Designing an antibody against an H-NS-like domain protein

An asparagine in a short loop between two strands sits at the centre of this site. It belongs to the target, a DNA-binding protein H-NS-like C-terminal domain-containing protein from unclassified Alphaproteobacteria.

Target sequence: MASKLPNIDNLSLPDLNELAARVQKAIAARKDEAKAEALNKLKALASAEGFSLDELMGKGPGGRRQRSDKGMKLKAKYVGPNGETYTGRGPTPKWLRTLERRGEKRDKFLVK

Starting antibody Fv: VH: EVQLVESGGGLVQPGGSLRLSCAASGFTFSVPSENWVRQAPGKGLEWVANILTLTDVIYYVDSVRGRFTISRDNAKNSLYLQMNSLRAEDTAVYYCARHGPTPGSGGATYIQYWGQGTLVTVSS VL: DIQMTQSPSTLSASVGDRVTITCRASQSDIDNLAWYQQKPRKAPKLLIYKASNLQSGVPSRFSGSGSGTEFTLTISSLQPDDFATYYCQQQDDIPWTFGGGTKVEIK

Every structure and outcome here comes from computation, and nothing is measured in a laboratory. Numbering runs sequentially along each chain. Antibody residues are marked heavy or light, and all others are the target's.

That asparagine, Asn82, lies between CDR-H3 and CDR-L3. CDR-H2 covers Pro81 and Phe109, while the light chain meets helical Lys94, Thr98 and Arg102. Each trial modifies the baseline, the best design so far.

1. Problem: Heavy Ser105 has no steady partner, heavy Thr109 hydrogen-bonds to the Asn82 backbone, and light Asp31 forms a salt bridge with Lys94. What follows from heavy Ser105Gly + heavy Thr109Pro + light Asp31Tyr? Solution: The set is predicted to be very harmful and is dropped. No reliable pose emerges. Proline cannot donate a backbone hydrogen bond and tyrosine cannot form a salt bridge, so either may contribute, but neither is isolated.

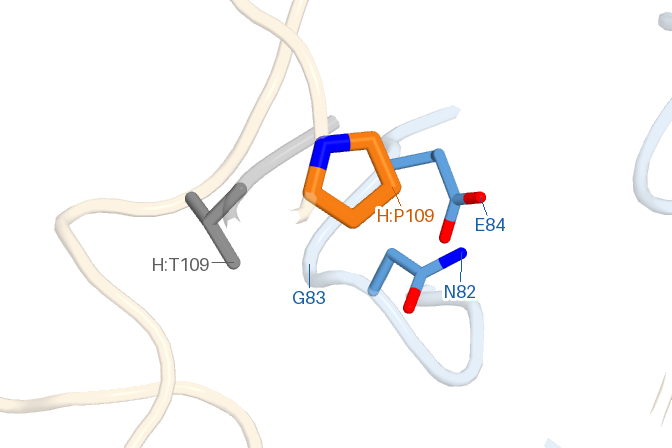
Heavy Thr109Pro is shown by Asn82, Gly83 and Glu84, with the old side chain gray, the new one orange and target residues blue. These views use one predicted model apiece and draw its polar contacts as dashes; some don't hold up in repeat predictions, and the text doesn't count them.

2. Problem: Light Asp93 rests on Thr98 and pairs with Arg102. What does light Asp93Tyr do? Solution: It is predicted to be harmless, and the baseline stays. Tyrosine keeps the Thr98 contact but loses the salt bridge. In the shifted pose, light Asp29 pairs with Lys94, possibly compensating.

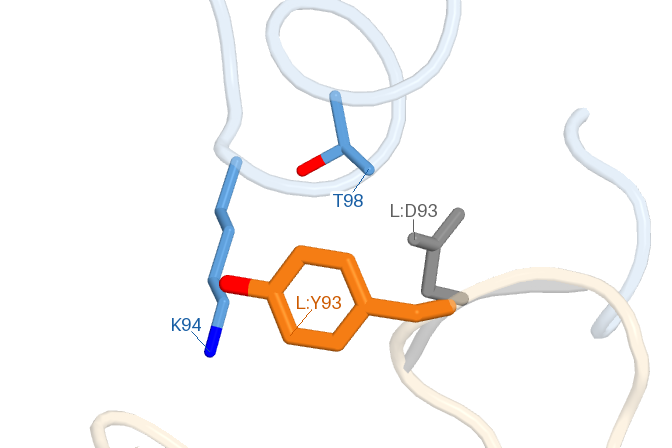
Light Asp93Tyr appears with Lys94 and Thr98.

3. Problem: Light Asp29, in CDR-L1, hydrogen-bonds to Lys94 through its backbone. How does light Asp29Gly fare? Solution: The prediction is neutral, so aspartate remains. Glycine makes the same bond, which apparently needs no side chain. The pose shifts, and heavy Asp56 pairs with Lys112.

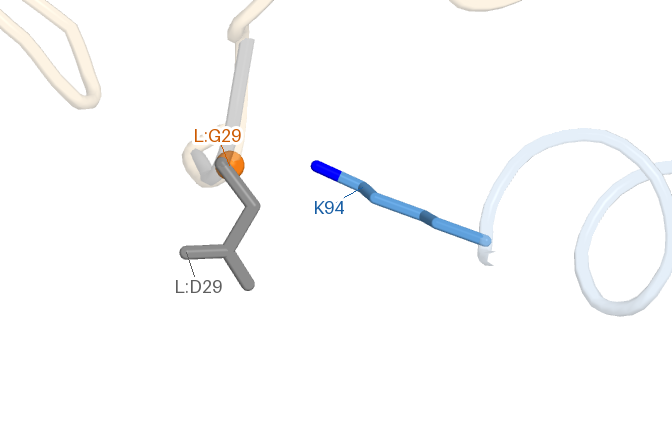
Light Asp29Gly is drawn with Lys94.

4. Problem: Heavy Leu52, in CDR-H2, lies against Pro81 and Phe109. What happens when heavy Leu52Ile moves its branch point? Solution: The swap is predicted to be harmless and is not adopted. Isoleucine keeps both partners and adds Gly80, but as the pose adjusts, heavy Leu54 leaves Val79. Gains and losses may cancel.

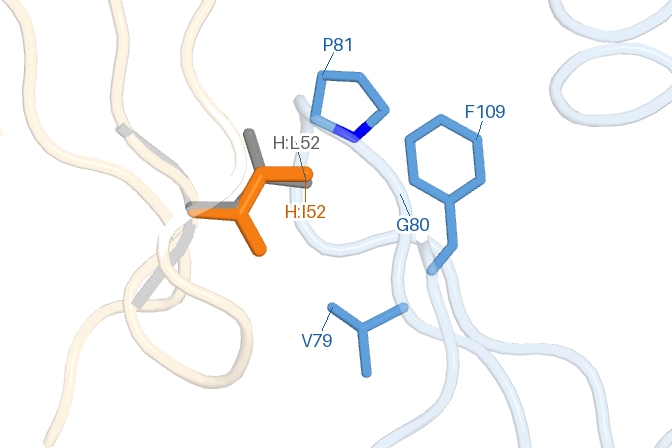
Heavy Leu52Ile is shown among Val79, Gly80, Pro81 and Phe109.

5. Problem: Heavy Thr109, in CDR-H3, holds the Asn82 backbone with its own backbone and its hydroxyl. What comes of heavy Thr109Ala? Solution: This mutation is predicted to be helpful and enters the baseline. The hydroxyl's bond goes while the backbone bond survives. Heavy Thr102 now engages Gly83, and light Ile94 meets Pro81. A smaller, unbranched residue may let the loop settle better.

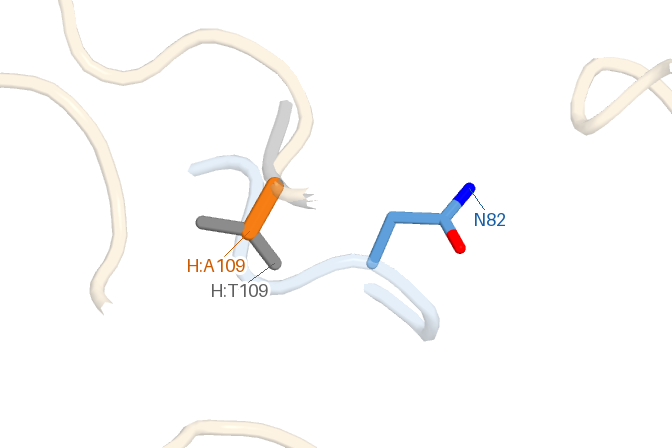
Heavy Thr109Ala appears beside Asn82.

6. Problem: Heavy Gly104, also in CDR-H3, has no lasting target contact. Does heavy Gly104Arg change anything? Solution: Predicted to be harmless, it leaves the baseline as it is. Arginine only grazes Gly50 and Phe51, probably too loosely to matter.

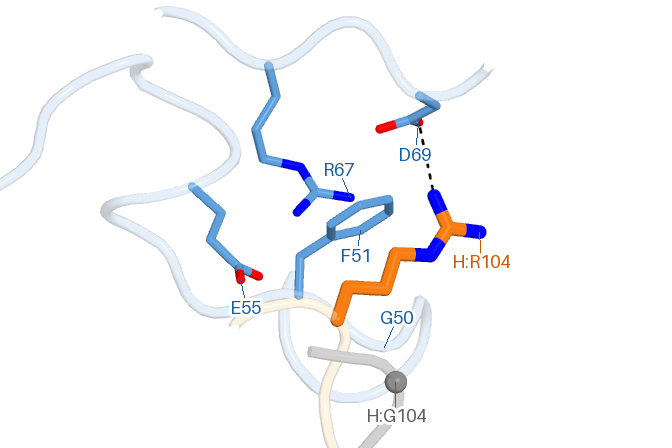
Heavy Gly104Arg is shown with Gly50, Phe51, Glu55, Arg67 and Asp69.

7. Problem: Heavy His99 bonds to and presses against Asn82, heavy Gly107 skims Asn82 through Glu84, and heavy Ala108 rests on Glu84. What about heavy His99Gln + heavy Gly107Arg + heavy Ala108Ser? Solution: No real change is predicted, and none is kept. Glutamine preserves the Asn82 hydrogen bond, arginine remains peripheral, and serine bonds to Glu84. The shifted pose separates heavy Thr102 from Gly83, perhaps offsetting that gain.

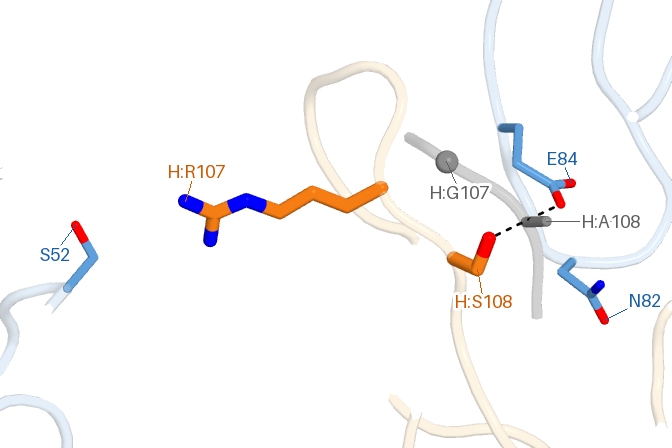
Heavy Gly107Arg + heavy Ala108Ser are drawn with Ser52, Asn82 and Glu84.

8. Problem: Heavy Ala108 touches Glu84, while light Asp93 meets Thr98 and Arg102. How does heavy Ala108Asn + light Asp93Asn compare? Solution: The pair is predicted to be harmless, and the baseline holds. Heavy Asn108 spans Asn82 and Glu84, whereas light Asn93 loses the salt bridge and merely brushes Thr98. The pose moves, costing hydrogen bonds to Gly83 and Thr85. Again the Arg102 salt bridge looks dispensable.

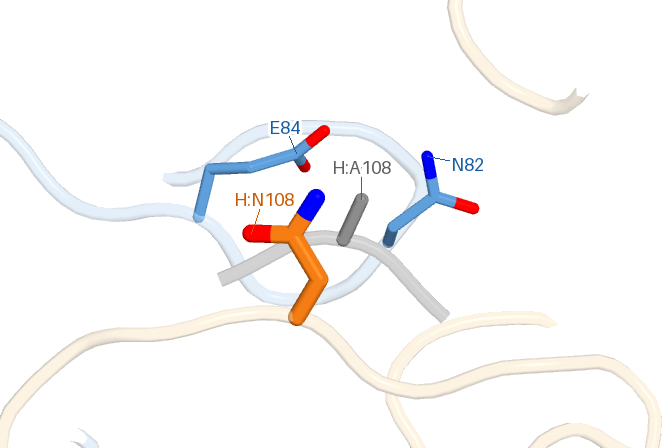
Heavy Ala108Asn appears with Asn82 and Glu84.

9. Problem: Heavy Thr102 touches and hydrogen-bonds to Gly83, heavy Gly104 lacks a steady partner, and heavy Ala109 bonds backbone to backbone with Asn82. What does heavy Thr102Ile + heavy Gly104Arg + heavy Ala109Ser bring? Solution: Together they are predicted to be helpful, and all are carried forward. Isoleucine lies on Gly83 without the hydrogen bond, arginine finds no stable contact, and serine restores a side-chain bond to the Asn82 backbone. Heavy Ser33 also bonds to the Pro81 backbone. Serine may offer threonine's hydroxyl without its bulk, though no single mutation can take the credit.

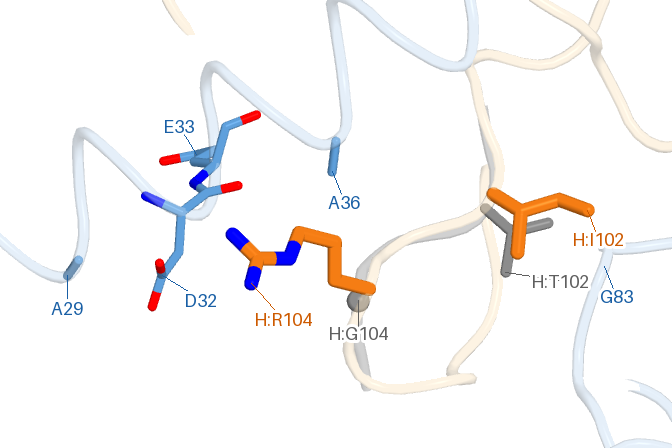
Heavy Thr102Ile + heavy Gly104Arg are shown with Ala29, Asp32, Glu33, Ala36 and Gly83.

10. Problem: In CDR-H2, heavy Leu54 sits on Val79, and heavy Tyr59 contacts Phe109 and hydrogen-bonds to Glu104. Where does heavy Leu54Gln + heavy Tyr59Phe lead? Solution: It gives a new baseline, since the pair is predicted to be helpful. Glutamine moves to Val111. Phenylalanine gives up the hydrogen bond but nestles among Leu99, Arg102, Glu104 and Phe109. The ring may suit this partly nonpolar patch better without its hydroxyl, although the mutations are not tested separately.

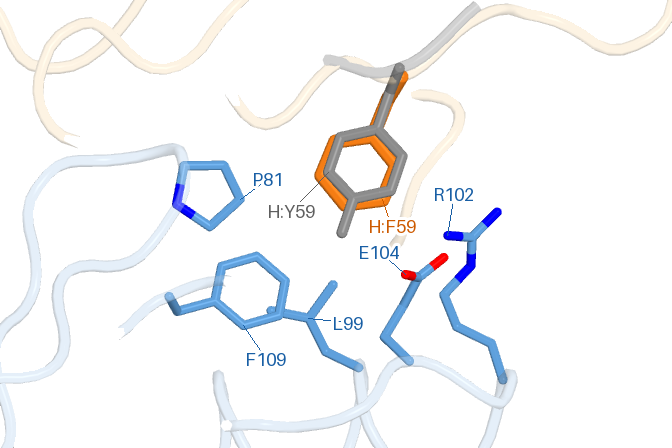
Heavy Tyr59Phe is drawn amid Pro81, Leu99, Arg102, Glu104 and Phe109.

11. Problem: Heavy Leu52 now covers Gly80, Pro81 and Phe109, and the light Asp29 backbone bonds to Lys94. What results from heavy Leu52Ile + light Asp29Thr? Solution: The combination is predicted to be harmful and is set aside. Isoleucine keeps the same partners, but threonine loses the Lys94 bond, and heavy Gln54 trades Val111 for Val79. Since isoleucine alone is tolerated on an earlier baseline, threonine is the likelier cause.

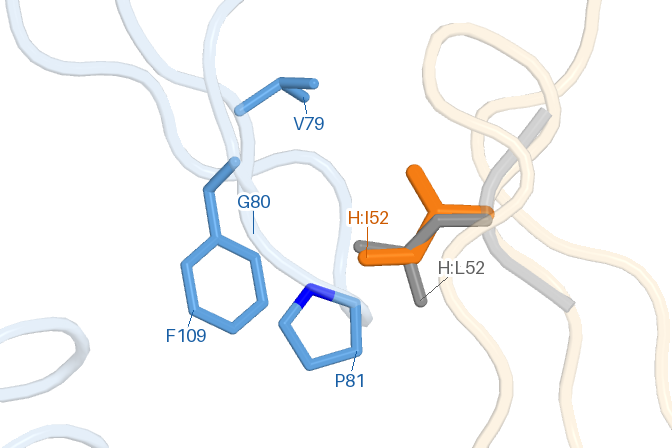
Heavy Leu52Ile appears with Val79, Gly80, Pro81 and Phe109.

12. Problem: Heavy Pro32, in CDR-H1, fits against Asn82 and Gly83, while light Asp29 holds Lys94. How does heavy Pro32Phe + light Asp29Asn turn out? Solution: It is predicted to be severely harmful and is discarded. Asparagine keeps the backbone bond, but phenylalanine lands on Glu37 and Asn40 in an altered pose. Heavy Ser33 and heavy His99 lose their bonds to Pro81 and Asn82. The large ring plausibly cannot fit where proline sits, though the pairing leaves this unproven.

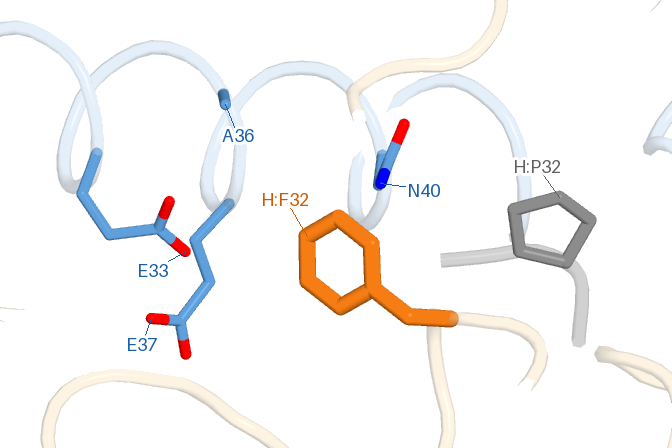
Heavy Pro32Phe is shown with Glu33, Ala36, Glu37 and Asn40.

13. Problem: Heavy Gln54 leans on Val111, heavy Gly106 skims Gly83 through Thr85, and light Asp29 bonds to Lys94. What of heavy Gln54Asn + heavy Gly106Thr + light Asp29Lys? Solution: The baseline stays, as these are predicted to be harmful. Asparagine leaves Val111, threonine has no steady partner, and heavy Ser109 loses its side-chain bond to Asn82. Lysine retains the backbone bond. Asparagine's shorter reach or added positive charge near Lys94 might be responsible.

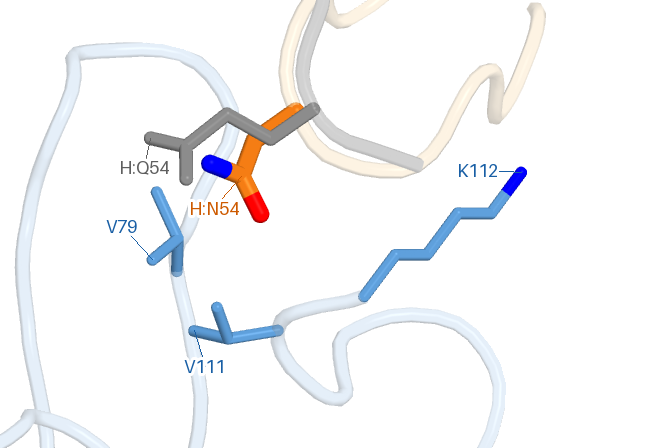
Heavy Gln54Asn is drawn with Val79, Val111 and Lys112.

14. Problem: Light Asp93 now contacts only Thr98. What does light Asp93Tyr do in this setting? Solution: Once more it is predicted to be harmless and is not retained. Tyrosine rests on Thr98, the pose shifts, and light Asp92 pairs with Lys94. Either side chain seems adequate against this helix.

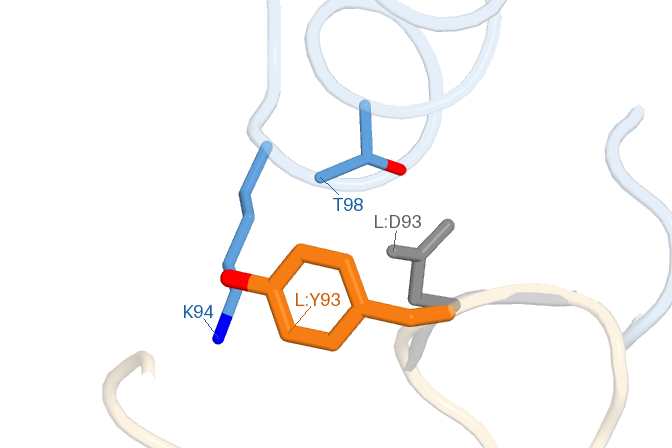
Light Asp93Tyr is shown near Lys94 and Thr98.

15. Problem: Heavy Ala108 still lies against Glu84. What is the effect of heavy Ala108Ser alone? Solution: The predicted effect is neutral, so alanine stays. Serine only brushes Asn82 and Glu84, and heavy Gln54 slips off Val111, suggesting that neither snug contact is essential.

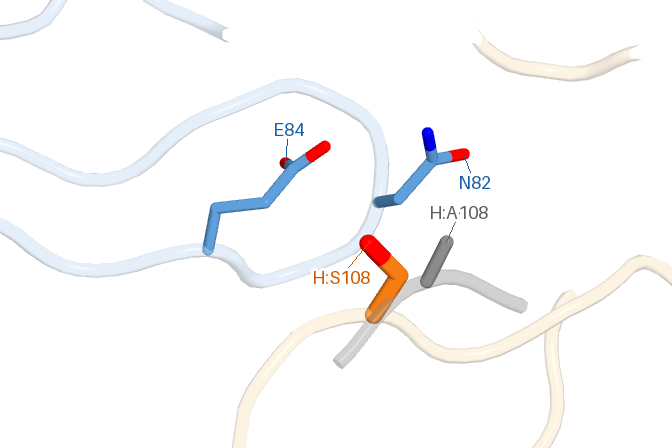
Heavy Ala108Ser appears beside Asn82 and Glu84.

16. Problem: Heavy Ser30, in CDR-H1, makes no persistent contact, and light Asp93 touches Thr98. How does heavy Ser30Pro + light Asp93Tyr fare? Solution: This pair is predicted to be harmless, leaving the baseline unchanged. Tyrosine again meets Thr98, and proline is probably tolerated because it stays off the interface.

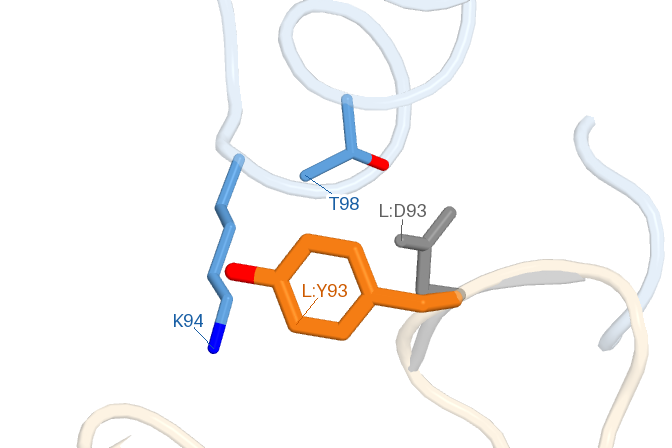
Light Asp93Tyr is drawn with Lys94 and Thr98.

The best design comes from trial 10 and differs from the start by heavy Leu54Gln + heavy Tyr59Phe + heavy Thr102Ile + heavy Gly104Arg + heavy Thr109Ser. It is predicted to be far better than the start, with moderate confidence in the modelled interface.

Final sequence: VH: EVQLVESGGGLVQPGGSLRLSCAASGFTFSVPSENWVRQAPGKGLEWVANILTQTDVIFYVDSVRGRFTISRDNAKNSLYLQMNSLRAEDTAVYYCARHGPIPRSGGASYIQYWGQGTLVTVSS VL: DIQMTQSPSTLSASVGDRVTITCRASQSDIDNLAWYQQKPRKAPKLLIYKASNLQSGVPSRFSGSGSGTEFTLTISSLQPDDFATYYCQQQDDIPWTFGGGTKVEIK

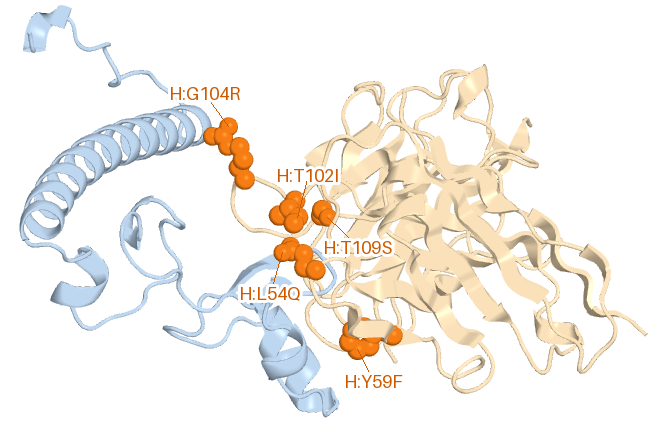
The whole final complex shows the target in pale blue and the antibody in pale orange, with side chains that differ from the start as orange spheres.

What, then, does this target want? The predictions favor a close fit around the Pro81 to Gly83 turn. Polar heavy Ser33, heavy His99, heavy Ser109 and light Gln91 supply hydrogen bonds, while heavy Pro32, heavy Ile102 and light Trp96 supply nonpolar surfaces. Heavy position 109 does best with a small, unbranched residue that keeps its backbone bond to Asn82.

Around the target's Phe109, they favor hydrophobic side chains such as heavy Leu52, heavy Val57 and heavy Phe59. At Lys94, they favor keeping acidic light Asp31 and the backbone bond from light position 29. Light position 93 and heavy positions 104 and 108 tolerate the substitutions tried.

The predictions argue against proline at heavy position 109, a bulky ring at heavy position 32, and mutations that strip bonds from Asn82 or Lys94, though each warning rests on mutations made in combination.